# A nanobody against a MaoC-like domain protein

The target was a MaoC-like domain-containing protein from the Patescibacteria group: MKFEDINVGYETEPVLCSFSEEDIKAFAKLSGDQSPLHLDDGFARTKGYKGRLAHGLLVASKFSYLVGMVIPGKDSLYLSQNLNFHRPILAGEKFKVKGTVVSKSESTKIVEIKMEIFDSEGRVAVEGRALVKII

The starting binder was a 121-residue nanobody: QVQLQESGGGLVQPGGSLRLSCAASGRTFSSDGHSWFRQAPGKEREFVATAVGSANLLFYADSVQGRFTVSRDNAKNTVYLQMNSLKPEDTAVYYCAIRTDRLHPYEDKYWGQGTQVTVSS

This is the structural model for those sequences.
Amino acid sequence: MKFEDINVGYETEPVLCSFSEEDIKAFAKLSGDQSPLHLDDGFARTKGYKGRLAHGLLVASKFSYLVGMVIPGKDSLYLSQNLNFHRPILAGEKFKVKGTVVSKSESTKIVEIKMEIFDSEGRVAVEGRALVKII
Amino acid sequence: QVQLQESGGGLVQPGGSLRLSCAASGRTFSSDGHSWFRQAPGKEREFVATAVGSANLLFYADSVQGRFTVSRDNAKNTVYLQMNSLKPEDTAVYYCAIRTDRLHPYEDKYWGQGTQVTVSS
């Protein structure tokens, strides 16, 4: 998207996502986070979950998809991202990712985007804000 | 004082349809999550569907995906559940719920009294 076409209050179309057990294993290997909470259903159940959990940062990686592919897309530089983790996402659980433009700066070409991940029941699982420069 | 009132339940044959309504009073809930849950005899209450904010942010349990549709009329402060292709397994008391703090790890919930849906030949 061009900077001029980005309006405050614009909401992305929610994107349906999930991570398989194979995706989670790959992220565990890549990141080094081999915690049994992410790799062993039995261990996760002893902690009160229905099965193994996707890593919080793996789930949040869909915010990179929003920035790079949706808003603003390829002509952007990802400057900052804060994250709050409210609820886990299970392996195989369907979730939705949405962004909302909350402000823009004409002088810097920086856009502030509120980003939310909703679990399969519509509760906020991850949220945060990004600053993105249009280049 | 928040009050939720479900209506539209009843007896229907397998393959039939029903439309449930949940009217809210006491305050406007246009930005909140409006959810449907159901509870069959001897079972735990289970999630059915949620509409969050806009009509495009909809969530469904796998068991009802493609058969049920949740929608909102913000002017009437009312949420609907259209139930098509009903099965005996859908027999339950259906509850409307509103969640007021969707950005935090806990949330306040308001519950209706429930409406019975029975699917039987």

The site combined target strand residues, including Lys96, Lys114, Glu116 and Phe118, with loops bearing Pro14, His86, Arg87 and the stretch from Asp119 to Val124. The nanobody approached mainly through its CDR2 and CDR3 loops, with framework Phe47 resting against target Glu121. Numbering runs sequentially along each chain and follows no antibody scheme.

All structures and binding effects here are computed estimates, and none has been tested experimentally. Each variant was made from, and compared with, the working design, meaning the best one up to that point.

## CDR2 and CDR3 around the target's Glu121 loop

The first variant combined Phe59Thr in CDR2 with Arg102Phe in CDR3, and it ranked far worse. Binder Phe59 had lain against target Lys96 and the run from Phe118 to Gly122, while binder Arg102 had formed a salt bridge with target Glu116, close to the like-charged Lys114. The variant could not be placed reliably on the target, and the two mutations' effects could not be separated.

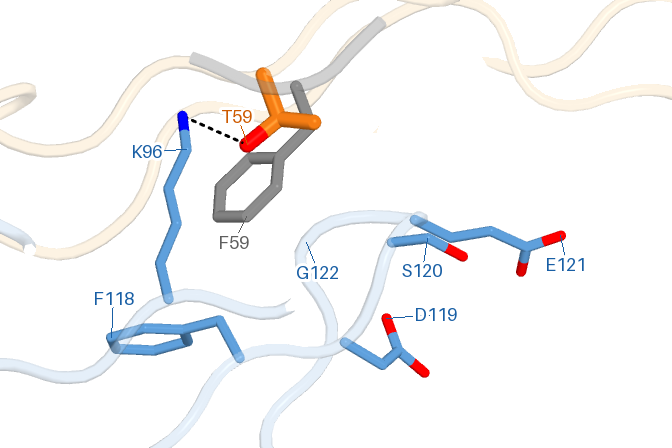
Phe59Thr, with the old side chain in gray, the new one in orange, and target Lys96 and Phe118 through Gly122 in blue. Dashes in these pictures mark polar contacts in a single prediction; the text counts only contacts that most of the models share.

With Phe59Glu alone, computed binding went down sharply. No dependable binding arrangement emerged. Glutamate gave up the ring's broad packing surface and probably brought negative charge too near target Asp119 and Glu121.

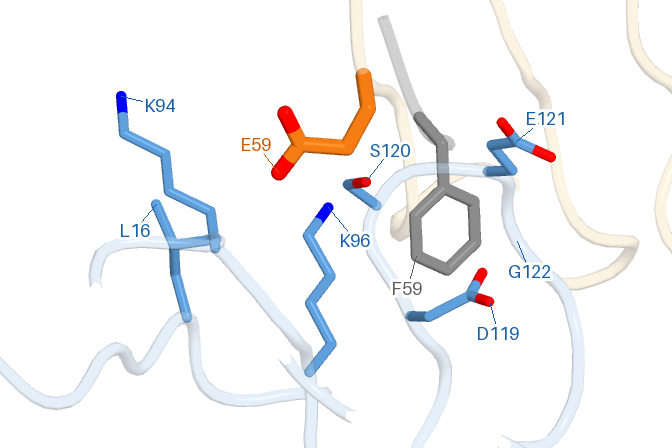
Phe59Glu with target Lys94, Lys96 and Asp119 through Gly122.

Thr50Lys in CDR2 and Leu103Val in CDR3 together ranked worse. Binder Thr50 had hydrogen-bonded to the backbone of target Glu121, whereas binder Leu103 had only grazed target His86 and Glu116. A long lysine may have been unable to replace that short-range bond, but the variant's placement was uncertain and valine could also have contributed.

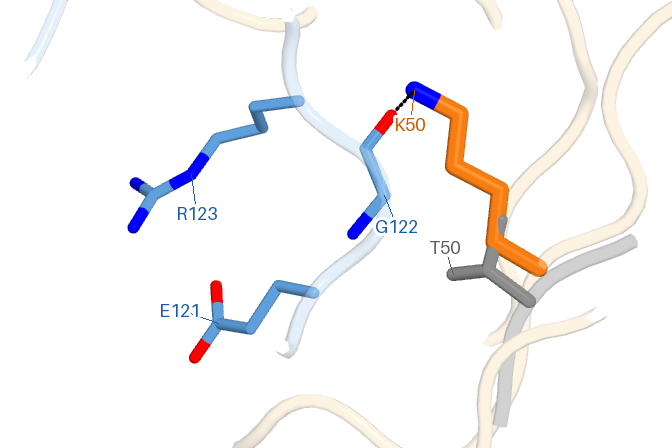
Thr50Lys beside target Glu121, Gly122 and Arg123.

## CDR3 beside target Arg123 and His86

Glu107Asp left computed binding essentially unchanged. The shorter acid preserved the binder's salt bridge to target Arg123 and also packed against it, suggesting that either length could reach this flexible partner. The working design kept Glu107.

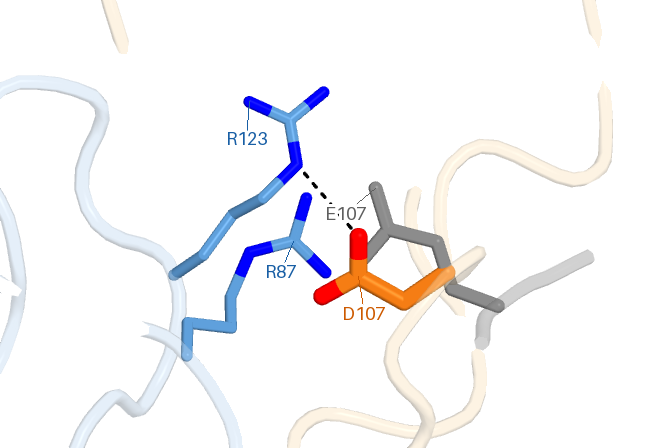
Glu107Asp with target Arg87 and Arg123.

His104Pro ranked better and was carried forward. Binder His104 had just brushed target His86, while proline packed against it. Proline's compact ring offers a nonpolar surface and restricts the backbone, so it may have both improved the fit and steadied CDR3.

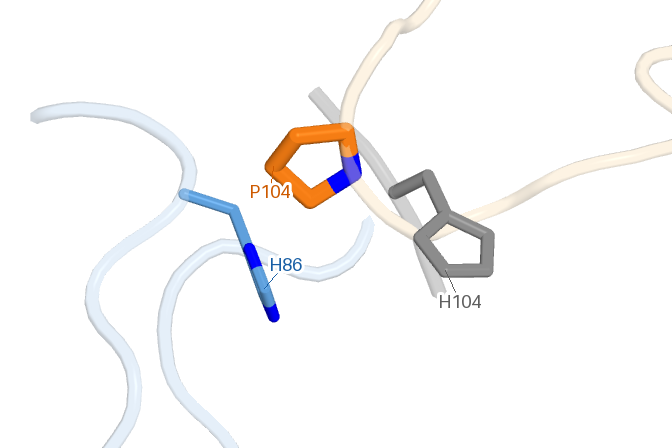
His104Pro next to target His86.

## CDR2 along target Lys96 and Phe118

Pairing Leu57Phe with Phe59Tyr sent computed binding far down. Binder Leu57 had packed against target Pro14, Lys96 and Phe118, sharing the latter two with Phe59. Both replacements added bulk and may have crowded this patch, although the model gave no trustworthy placement in which to check.

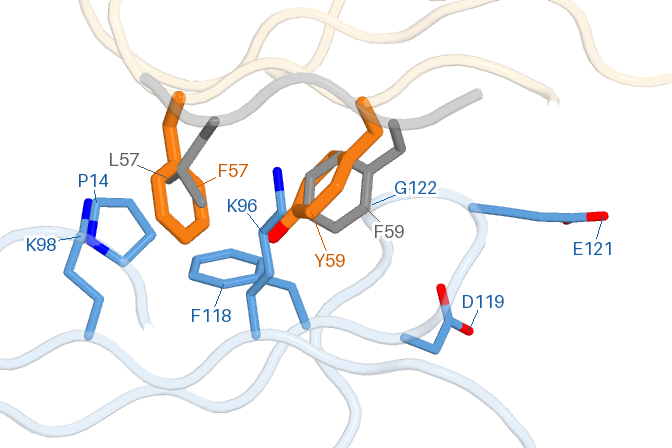
Phe59Tyr and Leu57Phe with target Pro14, Lys96, Phe118 and Glu121.

The variant carrying Leu57Arg and Leu103Arg ranked far worse. Binder Leu57 had covered a largely nonpolar patch, and binder Leu103 had by now been packing against target His86 and Glu127. The complex was no longer predicted with confidence. Arginine at 57 might have been repelled by target Lys96, but either substitution could have disrupted packing.

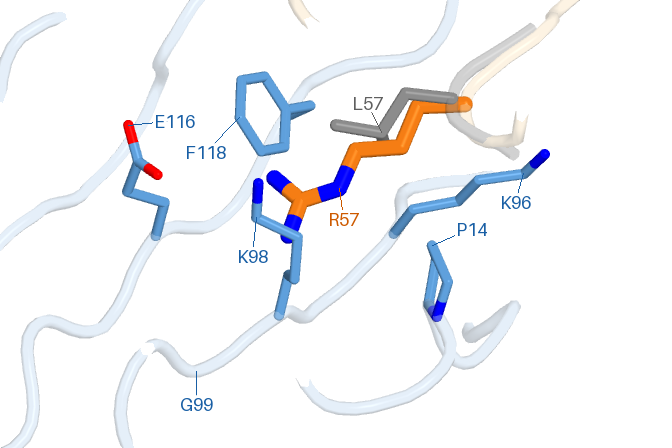
Leu57Arg, overlaid on the earlier design's pose, with target Pro14, Lys96, Lys98 and Phe118.

Computed binding fell steeply with Thr50Pro plus Phe59Glu. Proline lacks the hydroxyl with which binder Thr50 could bond to the target Glu121 backbone, and no reliable arrangement was found. Since Phe59Glu had been very damaging alone, this revealed little about proline.

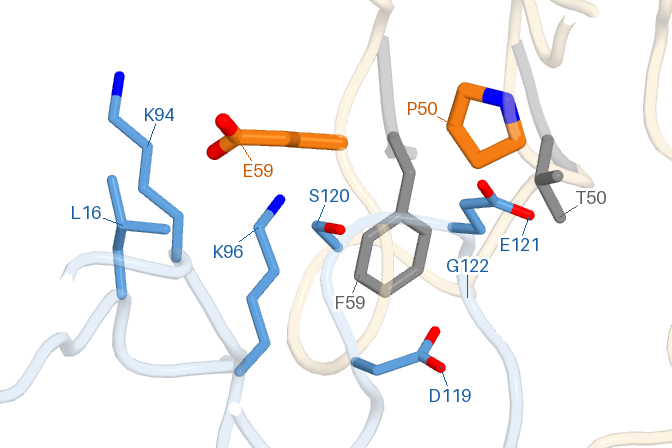
Phe59Glu and Thr50Pro, overlaid on the earlier design's pose, with target Lys96 and Asp119 through Gly122.

Leu58Asp ranked far worse. Binder Leu58 had used its backbone to hydrogen-bond with target Lys96, a bond that aspartate could in principle also make, yet the variant had no convincing placement. The contacts did not explain this; leucine may have helped hold CDR2 in shape.

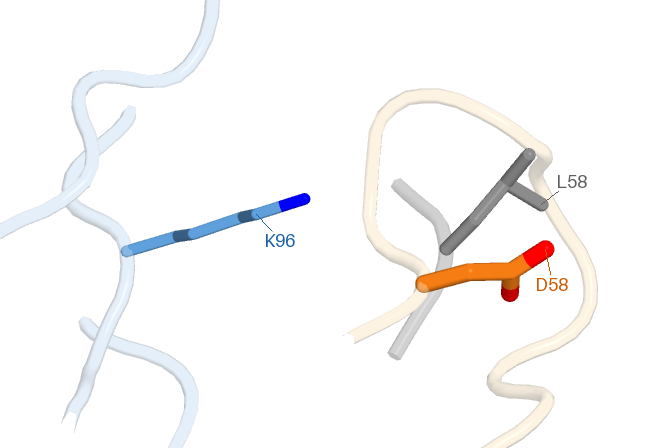
Leu58Asp beside target Lys96.

Phe59Asn also brought a large drop in computed binding. The binder again lacked a well-defined position. Because asparagine is neutral, charge repulsion could not account for every loss at 59. The likelier common cause was removal of the ring that spanned target Lys96, Phe118 and the adjoining loop.

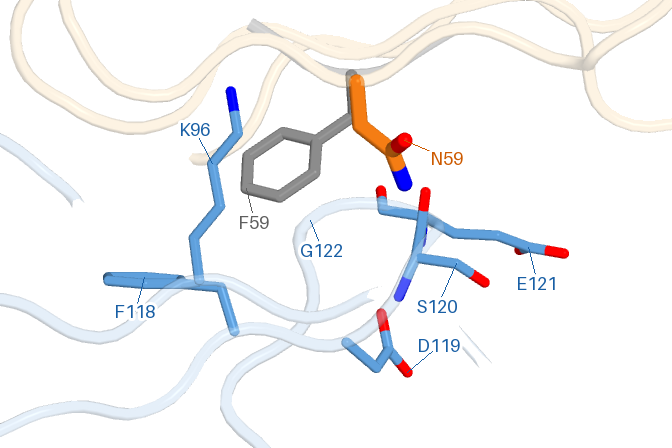
Phe59Asn, overlaid on the earlier design's pose, with target Lys96 and Phe118 through Gly122.

## The CDR loops across target Glu116, Arg87 and Phe118

Asn56Ser, Arg102Tyr and Tyr106Asp together ranked better, and all three entered the working design. In CDR2, Ser56 only skimmed target Glu13, Pro14 and Lys96, where asparagine had packed against Pro14. In CDR3, Tyr102 replaced arginine's salt bridge to target Glu116 with a hydrogen bond and packing, kept the contact with Val124, and removed a positive charge near Lys114.

Binder Tyr106 had hydrogen-bonded to target His86 and packed against His86 and Arg87. Asp106 instead formed salt bridges with Arg87 and Arg123, plus a backbone hydrogen bond to Arg123. A better match to this basic part of the target plausibly helped, though no single mutation could be credited.

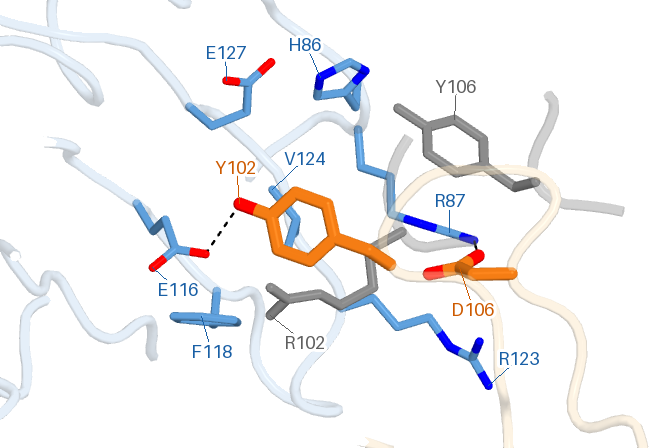
Arg102Tyr and Tyr106Asp with target His86, Arg87, Glu116, Arg123 and Val124.

Computed binding went up with Gly33Ala and Val52Leu, so both were kept. Binder position 33, in CDR1, made no persistent target contact before or after. In CDR2, Val52 had packed against target Gly122, whereas the longer Leu52 reached Phe118, a natural partner for an aliphatic side chain. Meanwhile, binder Phe59 lost its contact with target Asp119, and binder Arg99 lost its bond to the Glu121 backbone. New nonpolar packing, or alanine stiffening CDR1, may have outweighed those losses.

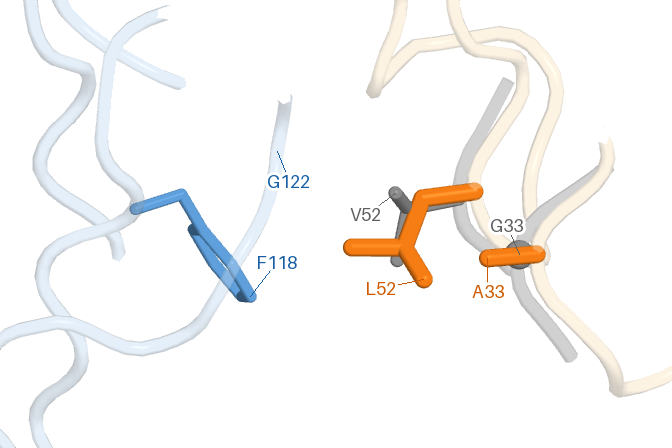
Val52Leu and Gly33Ala with target Phe118 and Gly122.

The combination of Ser56Arg, Arg99Ile and Asp108Tyr ranked far worse. Binder Arg56 gained a salt bridge to target Glu13 in place of serine's contact with Pro14. In CDR3, Ile99 still packed against target Arg123 but lacked the hydrogen bond that Arg99 had been making to the Gly122 backbone, and Tyr108 gave up aspartate's salt bridge to Arg123. Binder Tyr102, Leu103 and Asp106 also lost contacts. Neither the new ion pair nor removing the like charge beside Arg123 apparently made up for a loosened CDR3.

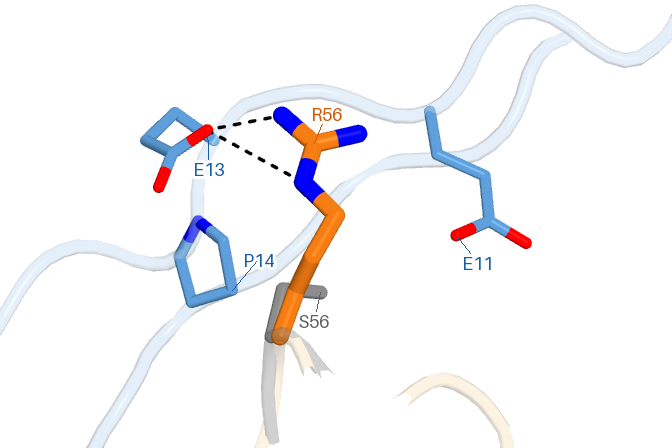
Ser56Arg with target Glu11, Glu13 and Pro14.

Asp101Ile lowered computed binding greatly. Binder Asp101 had made no lasting target contact, while isoleucine packed against target Val124 and formed backbone hydrogen bonds with Val124 and Arg87. However, the Arg99 bond to target Gly122, the Leu103 packing on Val124 and the Asp106 salt bridge to Arg87 all disappeared. The loop seemed to have rearranged, gaining contacts at one residue at its neighbors' expense.

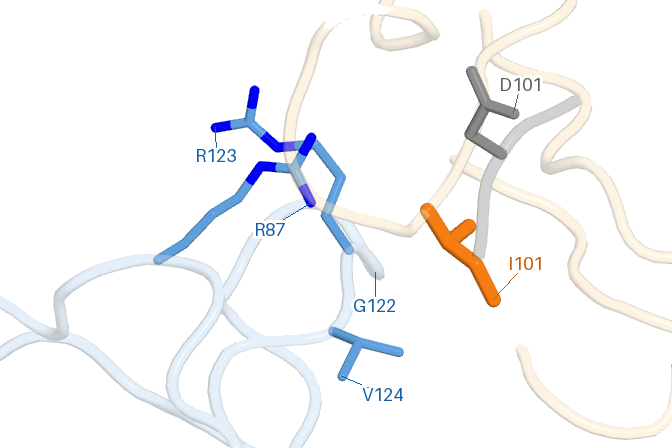
Asp101Ile, with the old binder overlaid on the new pose, beside target Arg87 and Gly122 through Val124.

## CDR2 and CDR3 on the target's Phe118 to Val124 stretch

Leu58Gln with Phe59Trp ranked far worse. Binder Gln58 retained the backbone bond to target Lys96, and Trp59 kept phenylalanine's packing partners while adding a hydrogen bond to the Asp119 backbone. The only contact lost was binder Tyr102's packing against target Glu116, which hardly explained so large a drop. The bigger ring may have fitted less comfortably, or CDR2 may have missed Leu58.

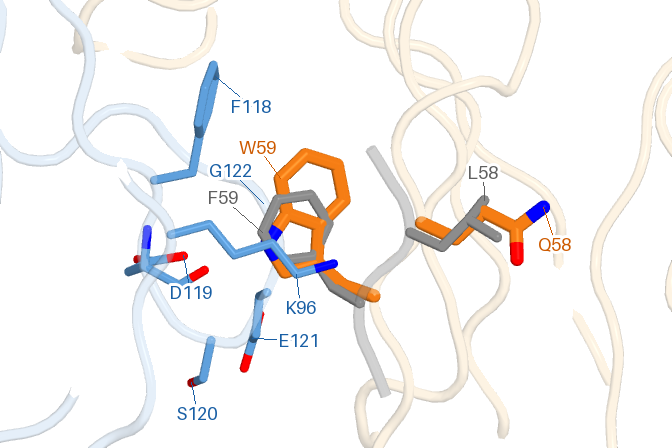
Phe59Trp and Leu58Gln with target Lys96 and Phe118 through Gly122.

With Arg99Leu, Thr100Asp and Asp101Ile, computed binding went far down. Leucine could not reproduce the side-chain hydrogen bonding of binder Arg99, which had engaged the target Gly122 backbone; positions 100 and 101 had held no stable target contacts. The variant's placement was unreliable, and Asp101Ile alone might have accounted for the decline.

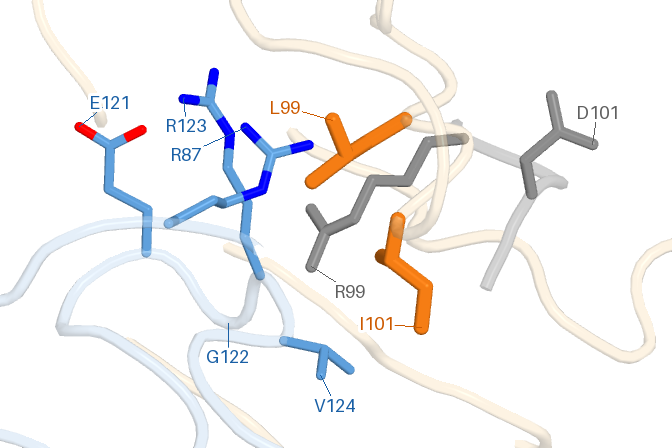
Arg99Leu and Asp101Ile with target Arg87 and Glu121 through Val124.

Arg99Thr, Leu103Lys and Glu107Asp together ranked far worse. Threonine shortened the binder's reach toward target Gly122 and Arg123, and lysine put a charge where Leu103 had packed against His86 and Val124. No confident arrangement resulted. Binder Glu107 no longer contacted the target consistently, and its change had earlier been neutral, making the other two mutations likelier causes.

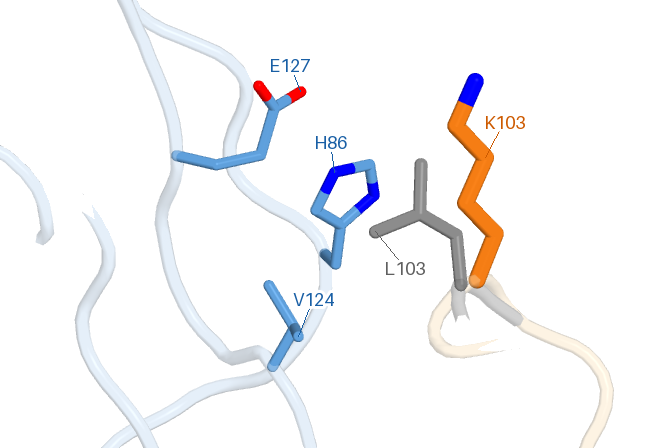
Leu103Lys with target His86, Val124 and Glu127.

## The interface as a whole

The best design overall carried Gly33Ala, Val52Leu, Asn56Ser, Arg102Tyr, His104Pro and Tyr106Asp. It ranked far better than the start, with a confidently predicted interface.

Its sequence was: QVQLQESGGGLVQPGGSLRLSCAASGRTFSSDAHSWFRQAPGKEREFVATALGSASLLFYADSVQGRFTVSRDNAKNTVYLQMNSLKPEDTAVYYCAIRTDYLPPDEDKYWGQGTQVTVSS

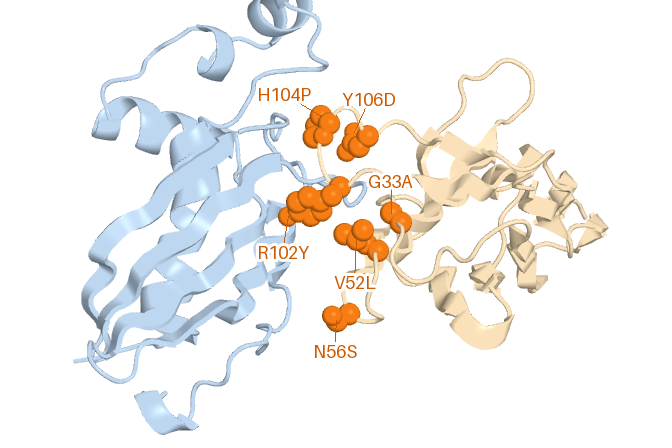
The whole final complex, with the target pale blue, the binder pale orange, and side chains that differ from the start as orange spheres.

The predictions favored nonpolar CDR2 side chains around target Phe118 and Pro14: Leu52, Leu57 and especially Phe59, which also covered Lys96 and the Glu121 loop. Binder Leu58 bonded through its backbone to target Lys96, while Thr50 and Arg99 bonded to the target backbone at Glu121 and Gly122. Framework Phe47 packed against target Glu121, and framework Asp62 paired with Lys94.

In CDR3, the favored design placed a neutral, hydrogen-bonding aromatic at 102 against target Glu116, nonpolar Leu103 and Pro104 against His86, and acids at 106 and 108 facing Arg123, with Asp106 also reaching Arg87. Several of these preferences rested on combined mutations and so remained tentative.

The predictions argued against smaller polar residues at binder 59, aspartate at 58 and isoleucine at 101. Less directly, they discouraged larger rings at 57 and 59, positive charges at 57 and 103, and replacing Thr50 or Arg99. New contacts were no guarantee of better computed binding, particularly when they displaced those already holding CDR3 to the target.